The target is a DUF5615 domain-containing protein from Streptosporangiales; the sequence shown may be one domain of it.

Target sequence: MNFLVDENLSPRVAELLTKAGHDAVHVRDLQATRAPDTTIMELAVADSRTIISADTDFGALLAHARATEPSVILVRELMELRPPDLVNVILANLEVLEQHLQTGAIAAFTTGGIRVRALPLR

Starting binder, a minibinder: SIEEFRKYLRELLEDLKKNLDKYVEERRKLVEEAEKDGEELVPYAHGEPPELQVLIQAFKESLSESDKKLIEKIYELYEEIERRARQ

The two are predicted to dock like this:
């Protein structure tokens, strides 16, 4: 799958996803550090990437635009995990999320499970 | 350590067995809350919390066959909780 890792996560996350056989880039690799969230969304759409971020504001942006893309993986509740552990949790659950993410969704990784909302949000 | 992890697994198994009905009800409420919010609650792999996934992966090379059977029993209880919560 194609990923864009937001600046609030370590570049190591993108490196480990790439090592696992995915196409992942970090926001700094696109020279877009400190870019507003709307710019991050535009970059993700342009390359057909799913955003991985701890920033919950993407939901509000997607809702206001009634957007069907990009898909977003939210990991704010797992931020205490070191990058290899976080990536392993993400990879372990991609199979069940793949169809949701391909059709447009926000998937929030919580302690009680993955909360999935289809895009466009209401 | 592996010894602390084994103790944790045994205590977790006992807790799940003893309190299974309580965990099913709590899980059912979470599923219902997510649906009310227009969300699907997708369980992690076997229904276990992500912290357990992390610990199992961290000790993967040190697990004995007995440890693996203990983990299988724990997974079966998490899967049972998911199944019952969604009936």
């Amino acid at each position: 799958m194609n990923f864009l890792v937001d600046e609030n996560l370590s570049p190591r996350v993108a490196e480990l996803l790439t090592k696992a056989g995915h196409d992942a880039v970090h926001v700094r690799d696109l020279q877009a550090t400190r870019a507003p969230d709307t710019t991050i969304m535009e970059l993700a759409v342009a390359d057909s990437r799913t955003i991985i971020s701890a920033d919950t504001d993407f939901g509000a942006l997607l809702a206001h635009a009634r957007a069907t893309e990009p898909s977003v993986i939210l990991v704010r509740e797992l931020m205490e995990l070191r990058p290899p552990d976080l990536v392993n949790v993400i990879l372990a659950n991609l199979e069940v999320l793949e169809q949701h993410l391909q059709t447009g969704a926000i998937a929030a990784f919580t302690t009680g499970g993955i909360r999935v909302r289809a895009l466009p949000l209401r | 350590s592996i010894e602390e992890f084994r103790k944790y697994l045994r205590e977790l198994l006992e807790d799940l067995k003893k309190n299974l009905d309580k965990y099913v009800e709590e899980r059912r409420k979470l599923v219902e809350e997510a649906e009310k919010d227009g969300e699907e609650l997708v369980p992690y792999a076997h229904g276990e919390p992500p912290e357990l996934q992390v610990l199992i992966q961290a000790f993967k090379e040190s697990l004995s066959e007995s440890d693996k059977k203990l983990i299988e029993k724990i997974y079966e209880l998490y899967e049972e909780i998911e199944r019952r919560a969604r009936q």

Every structure here, and every effect on binding, is a reasonable guess from a computer model, not a laboratory measurement.

Problem: Three changes are made to the starting binder: A45G/E48S/A58R. A45 sits in a loop, where its backbone hydrogen-bonds to target N93. E48, in the same loop, and A58, on the second helix, have no lasting contact with the target. Does the trio help?

Solution: Yes, predicted affinity is higher, and all three changes are carried forward. R58 now forms a salt bridge with target D85, while S48 still touches nothing and G45 only grazes N93. The new pairing of opposite charges is a likely reason for the gain, though the three changes are not tested apart.

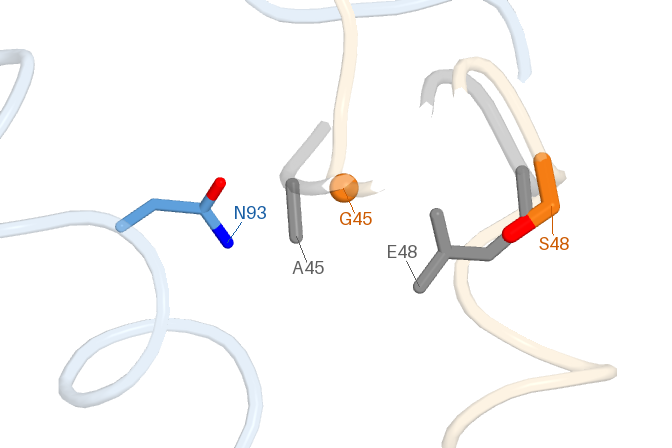
Close-up of A45G and E48S near target N93, with the old side chains in gray, the new ones in orange and the target in blue. Only one of the repeated predictions is pictured each time, with dashes for its possible hydrogen bonds; only those that persist from model to model count as bonds in the text.

Problem: The best design so far now takes E39K/L41F/V54A. E39, in the loop after the first helix, lies against target R115 and R117 and forms a salt bridge with R115. L41, on the first strand, rests on target G113. V54, on the second helix, covers target L81 and D85. What happens?

Solution: The variant comes out far behind in the prediction, so the best design so far is unchanged. K39 still lies along R115 and R117, but the salt bridge is gone. F41 spreads over G112 and G113, and A54 reaches only D85. A probable factor is charge: lysine places a positive group beside two positive arginines.

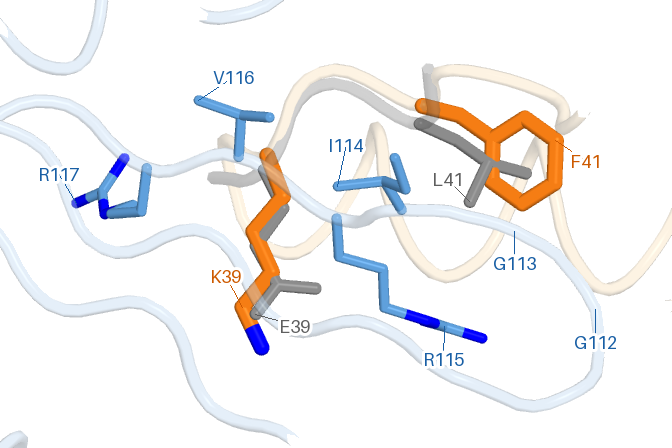
Close-up of E39K and L41F beside target G112, G113, I114, R115, V116 and R117.

Problem: This round tries A34S/D37E/V54E. A34 and D37 are on the first helix; A34 makes slight contact with target R115, and D37 with R115 and R117. V54, on the second helix, covers target L81 and D85. Is the best design so far improved?

Solution: No, the changes are predicted to impair binding, and they are dropped. S34 and E37 still make only slight contacts. E54 leaves L81 and sits near D85, which is also negative, and R58 loses its salt bridge with D85. Repulsion between E54 and D85 may explain part of the loss.

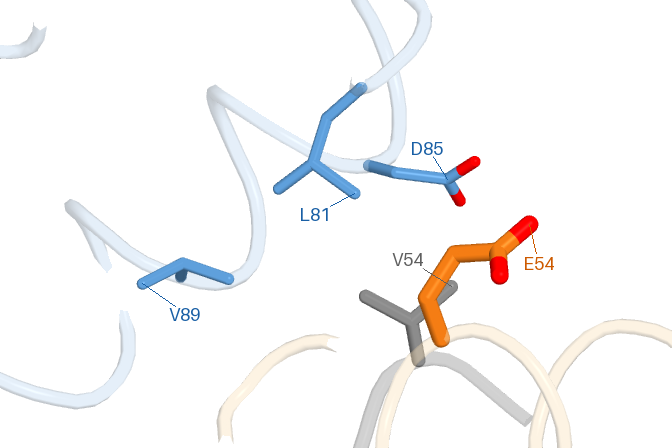
Close-up of V54E beside target L81, D85 and V89.

Problem: Three first-helix positions change together: R27Q/L30A/E33F. The side chain of R27 hydrogen-bonds to the backbone of target G112. L30 lightly touches G112 and R115, and E33 lightly touches R115. Does this set beat the best design so far?

Solution: It does not: predicted affinity decreases, and the earlier design stays. Q27 keeps the hydrogen bond to G112, F33 now lies against R115, and the binder's L41 reaches R115 as well. A30 has lost its light contact, perhaps because alanine is so much smaller than leucine. That is a small loss, and the contacts as a whole do not account for the result.

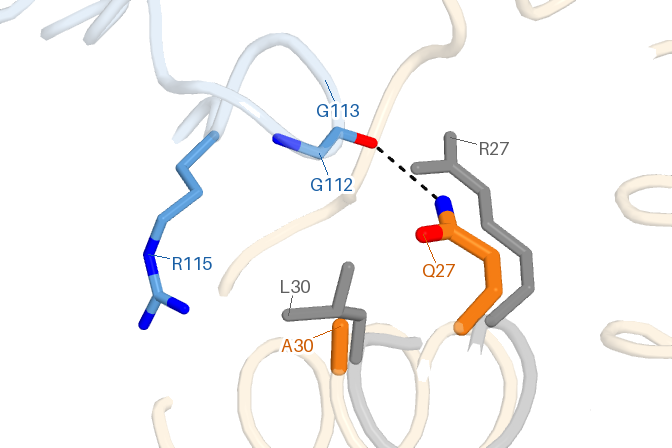
Close-up of R27Q and L30A beside target G112, G113 and R115.

Problem: Now consider K18E/E40P/V42D. K18, on the first helix, has no lasting contact. E40 and V42 are on the first strand, which pairs with a target strand: E40 bonds backbone to backbone with V116 and also hydrogen-bonds to H100, while V42 pairs with I114 and rests on V96. What does the model predict?

Solution: The variant is predicted to destabilize the complex severely, and the best design so far stands. The model cannot place it reliably on the target, so there are no new contacts to read. One plausible cause is that D42 brings a charge to a spot where valine met the nonpolar V96, though P40 may matter just as much.

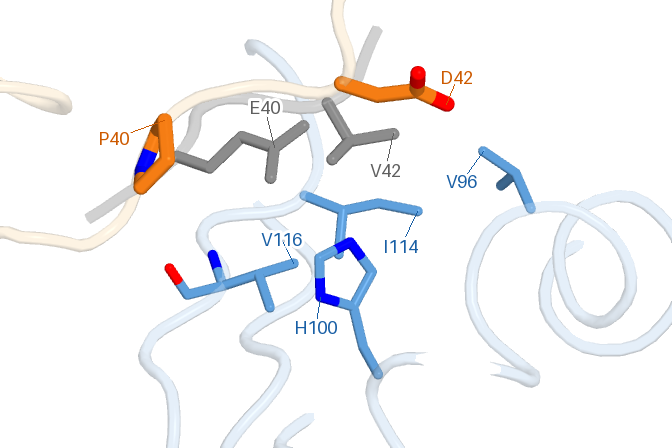
Close-up of V42D and E40P, with the variant laid onto the earlier design's pose, near target V96, H100, I114 and V116.

Problem: The changes are R27Y/L41E/V54L. In the best design so far, R27's side chain hydrogen-bonds to the backbone of target G112, L41 rests on G113, and V54 covers L81 and D85. Do the replacements serve as well?

Solution: Predicted affinity is much lower, so none is kept. There are gains: E41 forms a salt bridge with target R115, and L54 extends its cover to V89. But Y27 now only brushes G112, and its hydrogen bond is gone. Losing that polar contact probably costs something, although the round cannot separate it from the other two changes.

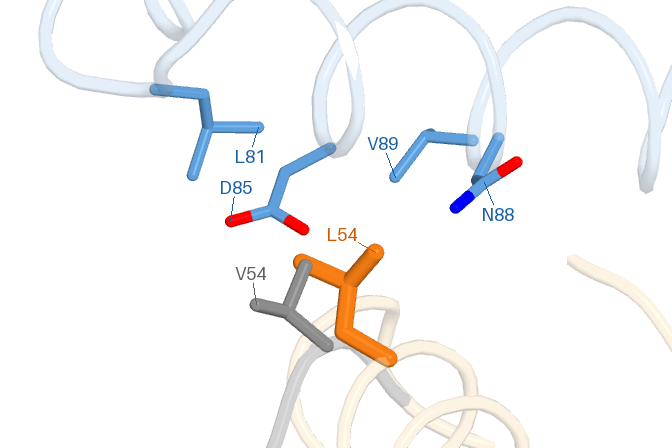
Close-up of V54L beside target L81, D85, N88 and V89.

Problem: Here the round is Y44L/P49D/E51D. Y44, in the loop after the first strand, touches target N93, F109, T110, G113 and I114, and its side chain hydrogen-bonds to the backbone of T110. P49, in the same loop, and E51, at the start of the second helix, both lightly touch T111. How does the variant fare?

Solution: It falls far behind the best design so far in the prediction and is set aside. None of the three new residues keeps a lasting contact. Leucine has neither the aromatic ring nor the hydroxyl of tyrosine, and the loss of that broad contact is the likeliest explanation.

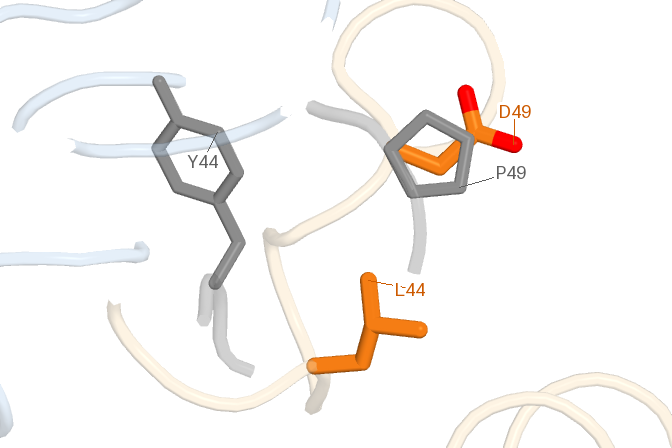
Close-up of Y44L and P49D, with the old binder laid onto the new pose; no target residue is close enough to be drawn.

Problem: Next comes L41I/V42L/V54D. L41 rests on target G113. V42 contacts V96 and pairs backbone to backbone with I114. V54 covers L81 and D85. Two of these swaps exchange one nonpolar residue for another; is the set tolerated?

Solution: No, binding is predicted to be badly impaired, and the best design so far remains. I41 touches G113 and R115, and L42 keeps its backbone pairing but trades V96 for V116. D54 stays against L81 and D85, yet it now sets negative beside negative, which may be part of the trouble. The strand contacts give no clear reason.

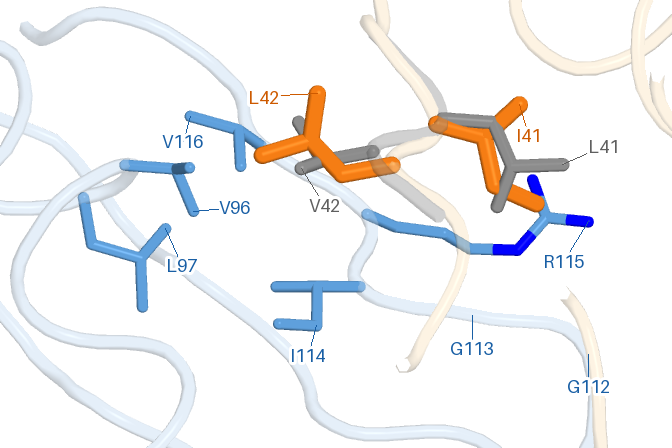
Close-up of V42L and L41I beside target V96, L97, G112, G113, I114, R115 and V116.

Problem: The next set is L30F/L41P/Y44F. L30, on the first helix, lightly touches target G112 and R115. L41 rests on G113. Y44 reaches N93, F109, T110, G113 and I114 and hydrogen-bonds to T110's backbone. What is the outcome?

Solution: Predicted affinity drops sharply, and the changes are discarded. F30 gains contact with G112, G113 and R115, and F44 still covers F109, G112, G113 and I114, without the hydrogen bond. P41 is left with only a faint touch on I114. Proline is rigid and fits poorly in a strand, so L41P is a reasonable suspect, but it is not isolated.

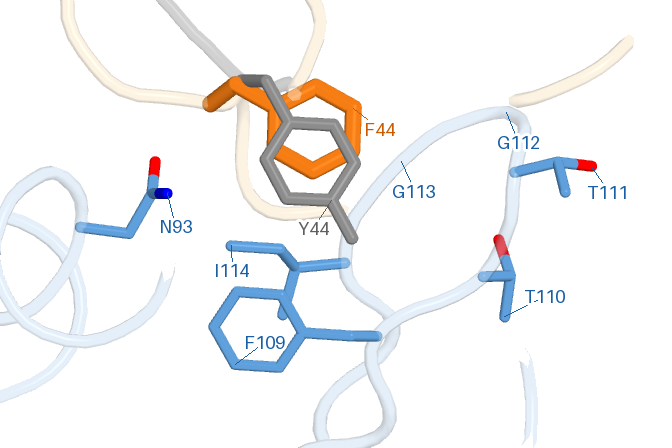
Close-up of Y44F beside target N93, F109, T110, T111, G112, G113 and I114.

Problem: Try Y44Q/P50D/E51L. Y44 has the same broad contacts and the hydrogen bond to target T110. P50, on the second helix, rests on V89, and its neighbour E51 lightly touches T111. Does the best design so far change?

Solution: It does not, as the variant is predicted to destabilize the complex by a wide margin. Q44, D50 and L51 all end without lasting contact. Glutamine is polar and has no ring, so it probably cannot stand in for tyrosine against F109 and I114.

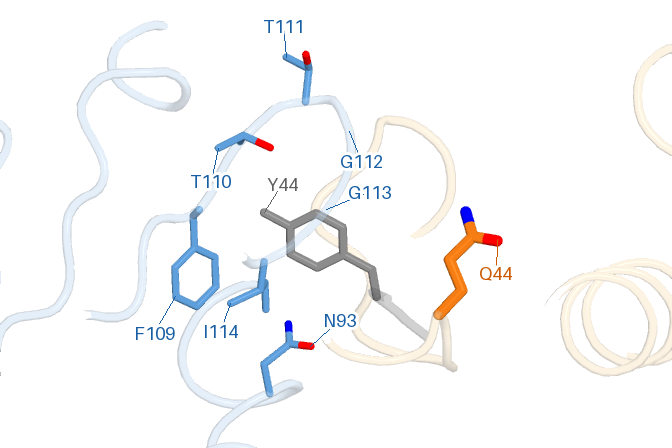
Close-up of Y44Q beside target N93, F109, T110, T111, G112, G113 and I114.

Problem: This time the changes are P43L/Y44M/E51L. P43, in the loop, lightly touches target N93. Y44 holds its usual place against N93, F109, T110, G113 and I114, with the hydrogen bond to T110. E51 lightly touches T111. Can a long, flexible, nonpolar side chain replace the tyrosine?

Solution: Apparently not in this company: the variant ranks far behind in the prediction and is not kept. M44 still meets N93, F109, G113 and I114, L43 makes only slight contacts, and L51 makes none that last. Methionine has size but no aromatic ring, which may be what the site misses.

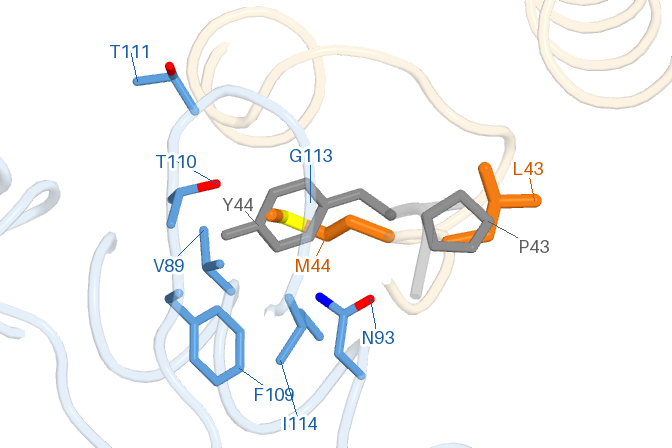
Close-up of Y44M and P43L beside target V89, N93, F109, T110, T111, G113 and I114.

Problem: The best design so far receives R27Q/Q57E/S66A. R27's side chain hydrogen-bonds to the backbone of target G112. Q57, on the second helix, lightly touches N88. S66, on the third helix, is away from the target. What follows?

Solution: This variant comes out ahead in the prediction, and all three changes are carried forward. Q27 keeps the hydrogen bond to G112, E57 rests more firmly on N88, and A66 still touches nothing. Around them, L30 gains contact with T111, A34 with R115 and L41 with G112. Glutamine is polar like arginine, which likely lets it hold the same bond, but the gain cannot be assigned to one change.

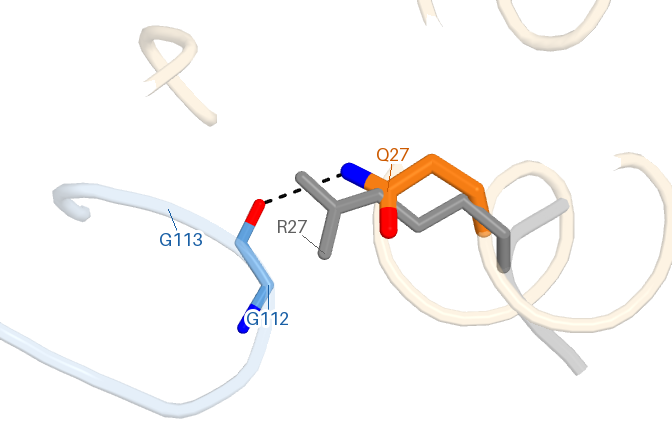
Close-up of R27Q beside target G112 and G113.

Problem: Three first-helix residues change: Q27M/E33Q/A34I. Q27 hydrogen-bonds to the backbone of target G112, E33 lightly touches R115, and A34 rests on R115. Is more nonpolar bulk welcome here?

Solution: Predicted affinity falls a long way, so the best design so far is kept. M27 only skims G112, Q33 has no lasting contact, and I34 stays on R115. L30 and L41 also lose some of their contacts. Methionine's nonpolar side chain cannot replace glutamine's hydrogen bond, a probable part of the cost.

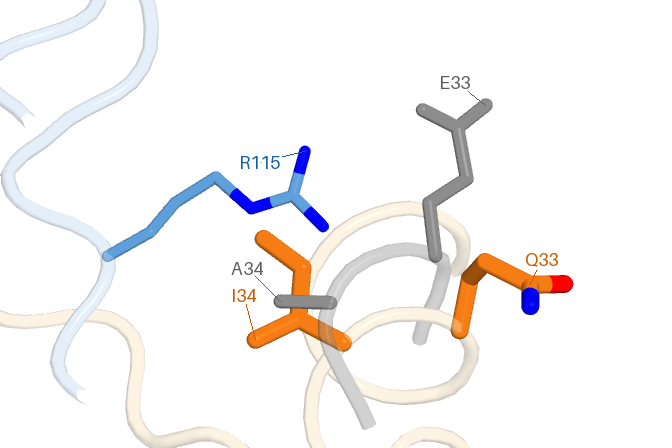
Close-up of A34I and E33Q beside target R115.

Problem: Arginine enters at three places: E33R/E39R/L41R. E33 lightly touches target R115. E39 lies against R115 and R117, with a salt bridge to R115. L41 rests on G112, G113 and R115. What does this do to the complex?

Solution: It is predicted to destabilize it strongly, and the changes are rejected. The model finds no dependable placement for this variant, so its contacts cannot be read. The likely problem is charge, with three new positive residues facing the target's own R115 and R117.

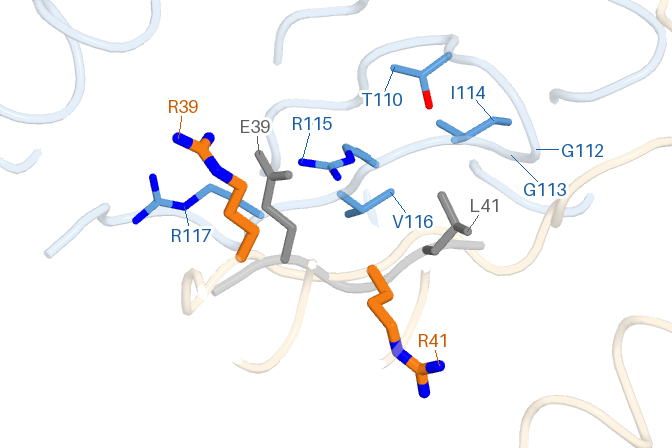
Close-up of L41R and E39R, with the variant laid onto the earlier design's pose, near target T110, G112, G113, I114, R115, V116 and R117.

Problem: The round is D37S/E40D/Y44Q. D37, on the first helix, forms a salt bridge with target R115. E40 pairs backbone to backbone with V116. Y44 covers F109, G112, G113 and I114, and its side chain hydrogen-bonds to the backbones of T110 and G113. How much of this survives?

Solution: Too little, it seems: predicted affinity is far lower, and the best design so far holds. D40 keeps the backbone pairing. S37 barely reaches R117, and Q44 retains only F109 and I114. Serine has no charge to pair with R115, so that lost salt bridge probably contributes, alongside the loss of the ring at 44.

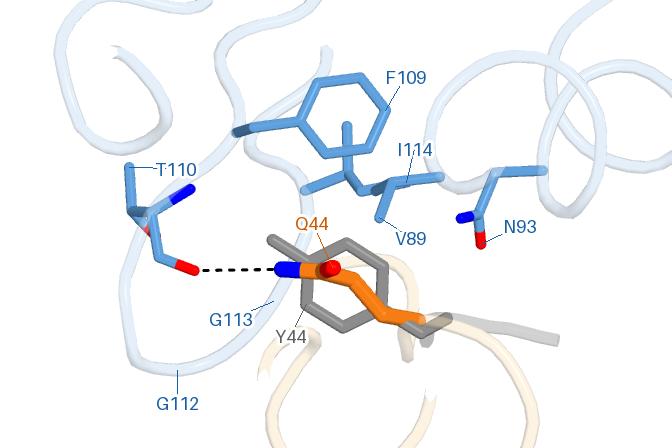
Close-up of Y44Q beside target V89, N93, F109, T110, G112, G113 and I114.

Problem: Aromatic residues go in at three positions: E33W/V42F/Y44F. E33 lightly touches target R115. V42 rests on V96 and V116 and pairs with I114's backbone. Y44 covers F109, G112, G113 and I114 and hydrogen-bonds to the backbones of T110 and G113. Do the larger rings pay off?

Solution: The model says no, placing the variant far behind, and nothing is carried forward. F42 keeps its contacts and adds H100, F44 still covers F109, G113 and I114, but W33 finds no lasting contact. Nearby, L30, A34 and L41 each lose a contact. Crowding by the added bulk is possible, but the contacts do not settle it.

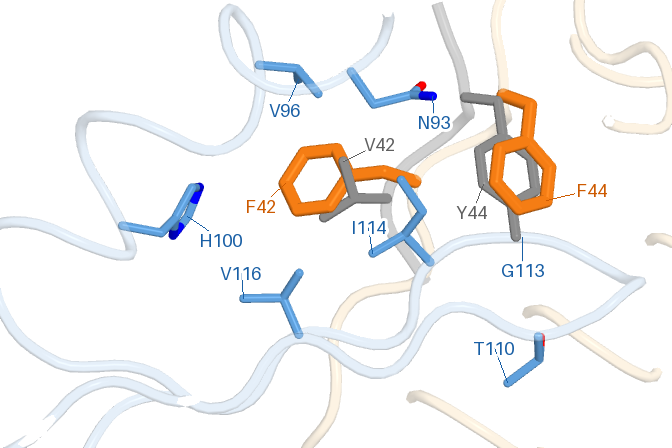
Close-up of Y44F and V42F beside target N93, V96, H100, T110, G113, I114 and V116.

Problem: Consider L20F/Y44F/G45A. L20, on the first helix, does not touch the target. Y44 covers target F109, G112, G113 and I114, with side-chain hydrogen bonds to the backbones of T110 and G113. G45's backbone hydrogen-bonds to N93. Does this set improve the best design so far?

Solution: It is predicted to improve binding, and it becomes the new best. F44 covers the same four target residues without the hydrogen bonds, A45 keeps its backbone bond to N93, and F20 remains clear of the target. The aromatic ring at 44 seems to matter more than the hydroxyl. What drives the gain itself is not visible in the contacts.

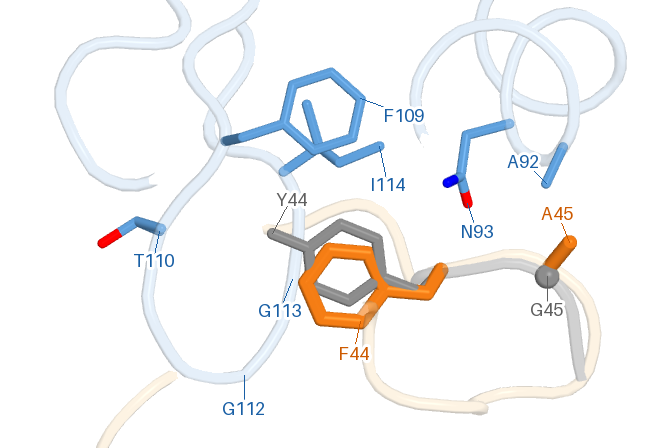
Close-up of Y44F and G45A beside target A92, N93, F109, T110, G112, G113 and I114.

Problem: The changes are A34L/L41F/Q53E. A34 rests on target R115. L41 touches G112, G113 and R115. Q53, on the second helix, hydrogen-bonds to N93. Does the best design so far give way?

Solution: No, the variant is predicted to bind much more weakly. L34 stays on R115, F41 keeps the two glycines but leaves R115, and E53 loses N93. The hydrogen bond from Q27 to G112 and the salt bridge from D37 to R115 also vanish. The larger residues at 34 and 41 may push the first helix out of place.

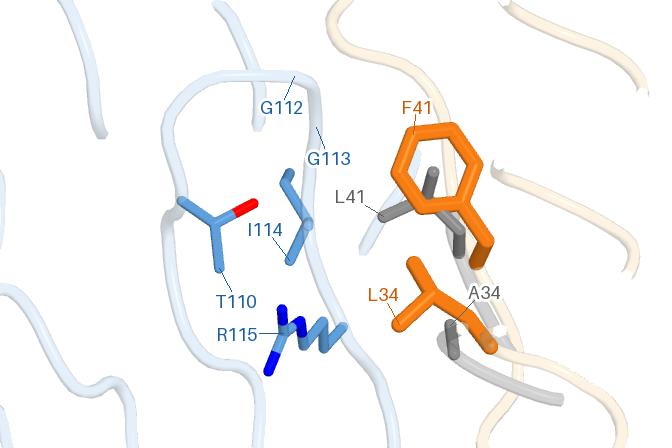
Close-up of L41F and A34L beside target T110, G112, G113, I114 and R115.

The overall best is therefore the design that took up L20F/Y44F/G45A, on top of the two earlier sets that were carried forward. Its predicted affinity is far higher than that of the starting binder, and its modelled interface is confident.

Final binder: SIEEFRKYLRELLEDLKKNFDKYVEEQRKLVEEAEKDGEELVPFAHGSPPELQVLIERFKESLSEADKKLIEKIYELYEEIERRARQ

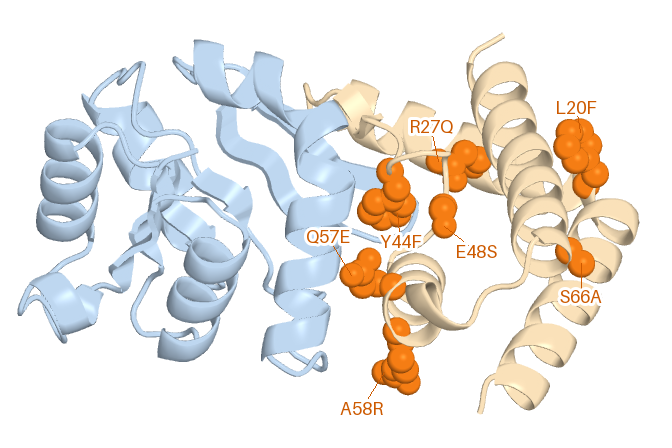
The whole final complex, with the target in pale blue, the binder in pale orange, and the side chains that differ from the start as orange spheres.

What do the predictions favor against this target? Changes always came in threes, so each lesson is a leaning, not a proof.

The heart of the interface is binder position 44, which meets target F109, G112, G113 and I114. It favors an aromatic side chain. Leucine, methionine and glutamine appear only in variants that fall far behind, while phenylalanine appears in two such variants and in the final design. The tyrosine hydroxyl therefore looks dispensable.

Beside it, the strand from 40 to 42 pairs with the target's backbone at I114 and V116. Leucine at 41 and valine at 42 are the safest choices: every replacement tried, whether charged, larger or similar in size, came in a losing set. Proline is best avoided in this strand.

Target R115 and R117 call for negative charge. E39 and D37 supply it, and lysine or arginine at 39 is a poor prospect. Charge alone may not suffice, since glutamate at 37 also came in a losing set. Close by, alanine at 34 is favored over serine, isoleucine and leucine.

Position 27 wants a polar side chain that can hydrogen-bond to the backbone of G112. Glutamine and arginine both do so; tyrosine and methionine do not.

On the second helix, valine at 54 is the best supported choice near D85, and acidic residues there risk repulsion. R58 offers D85 an opposite charge, Q53 bonds to N93, E57 rests on N88, and P50 covers L78 and V89. At 45, glycine and alanine both serve, as the contact with N93 comes from the backbone.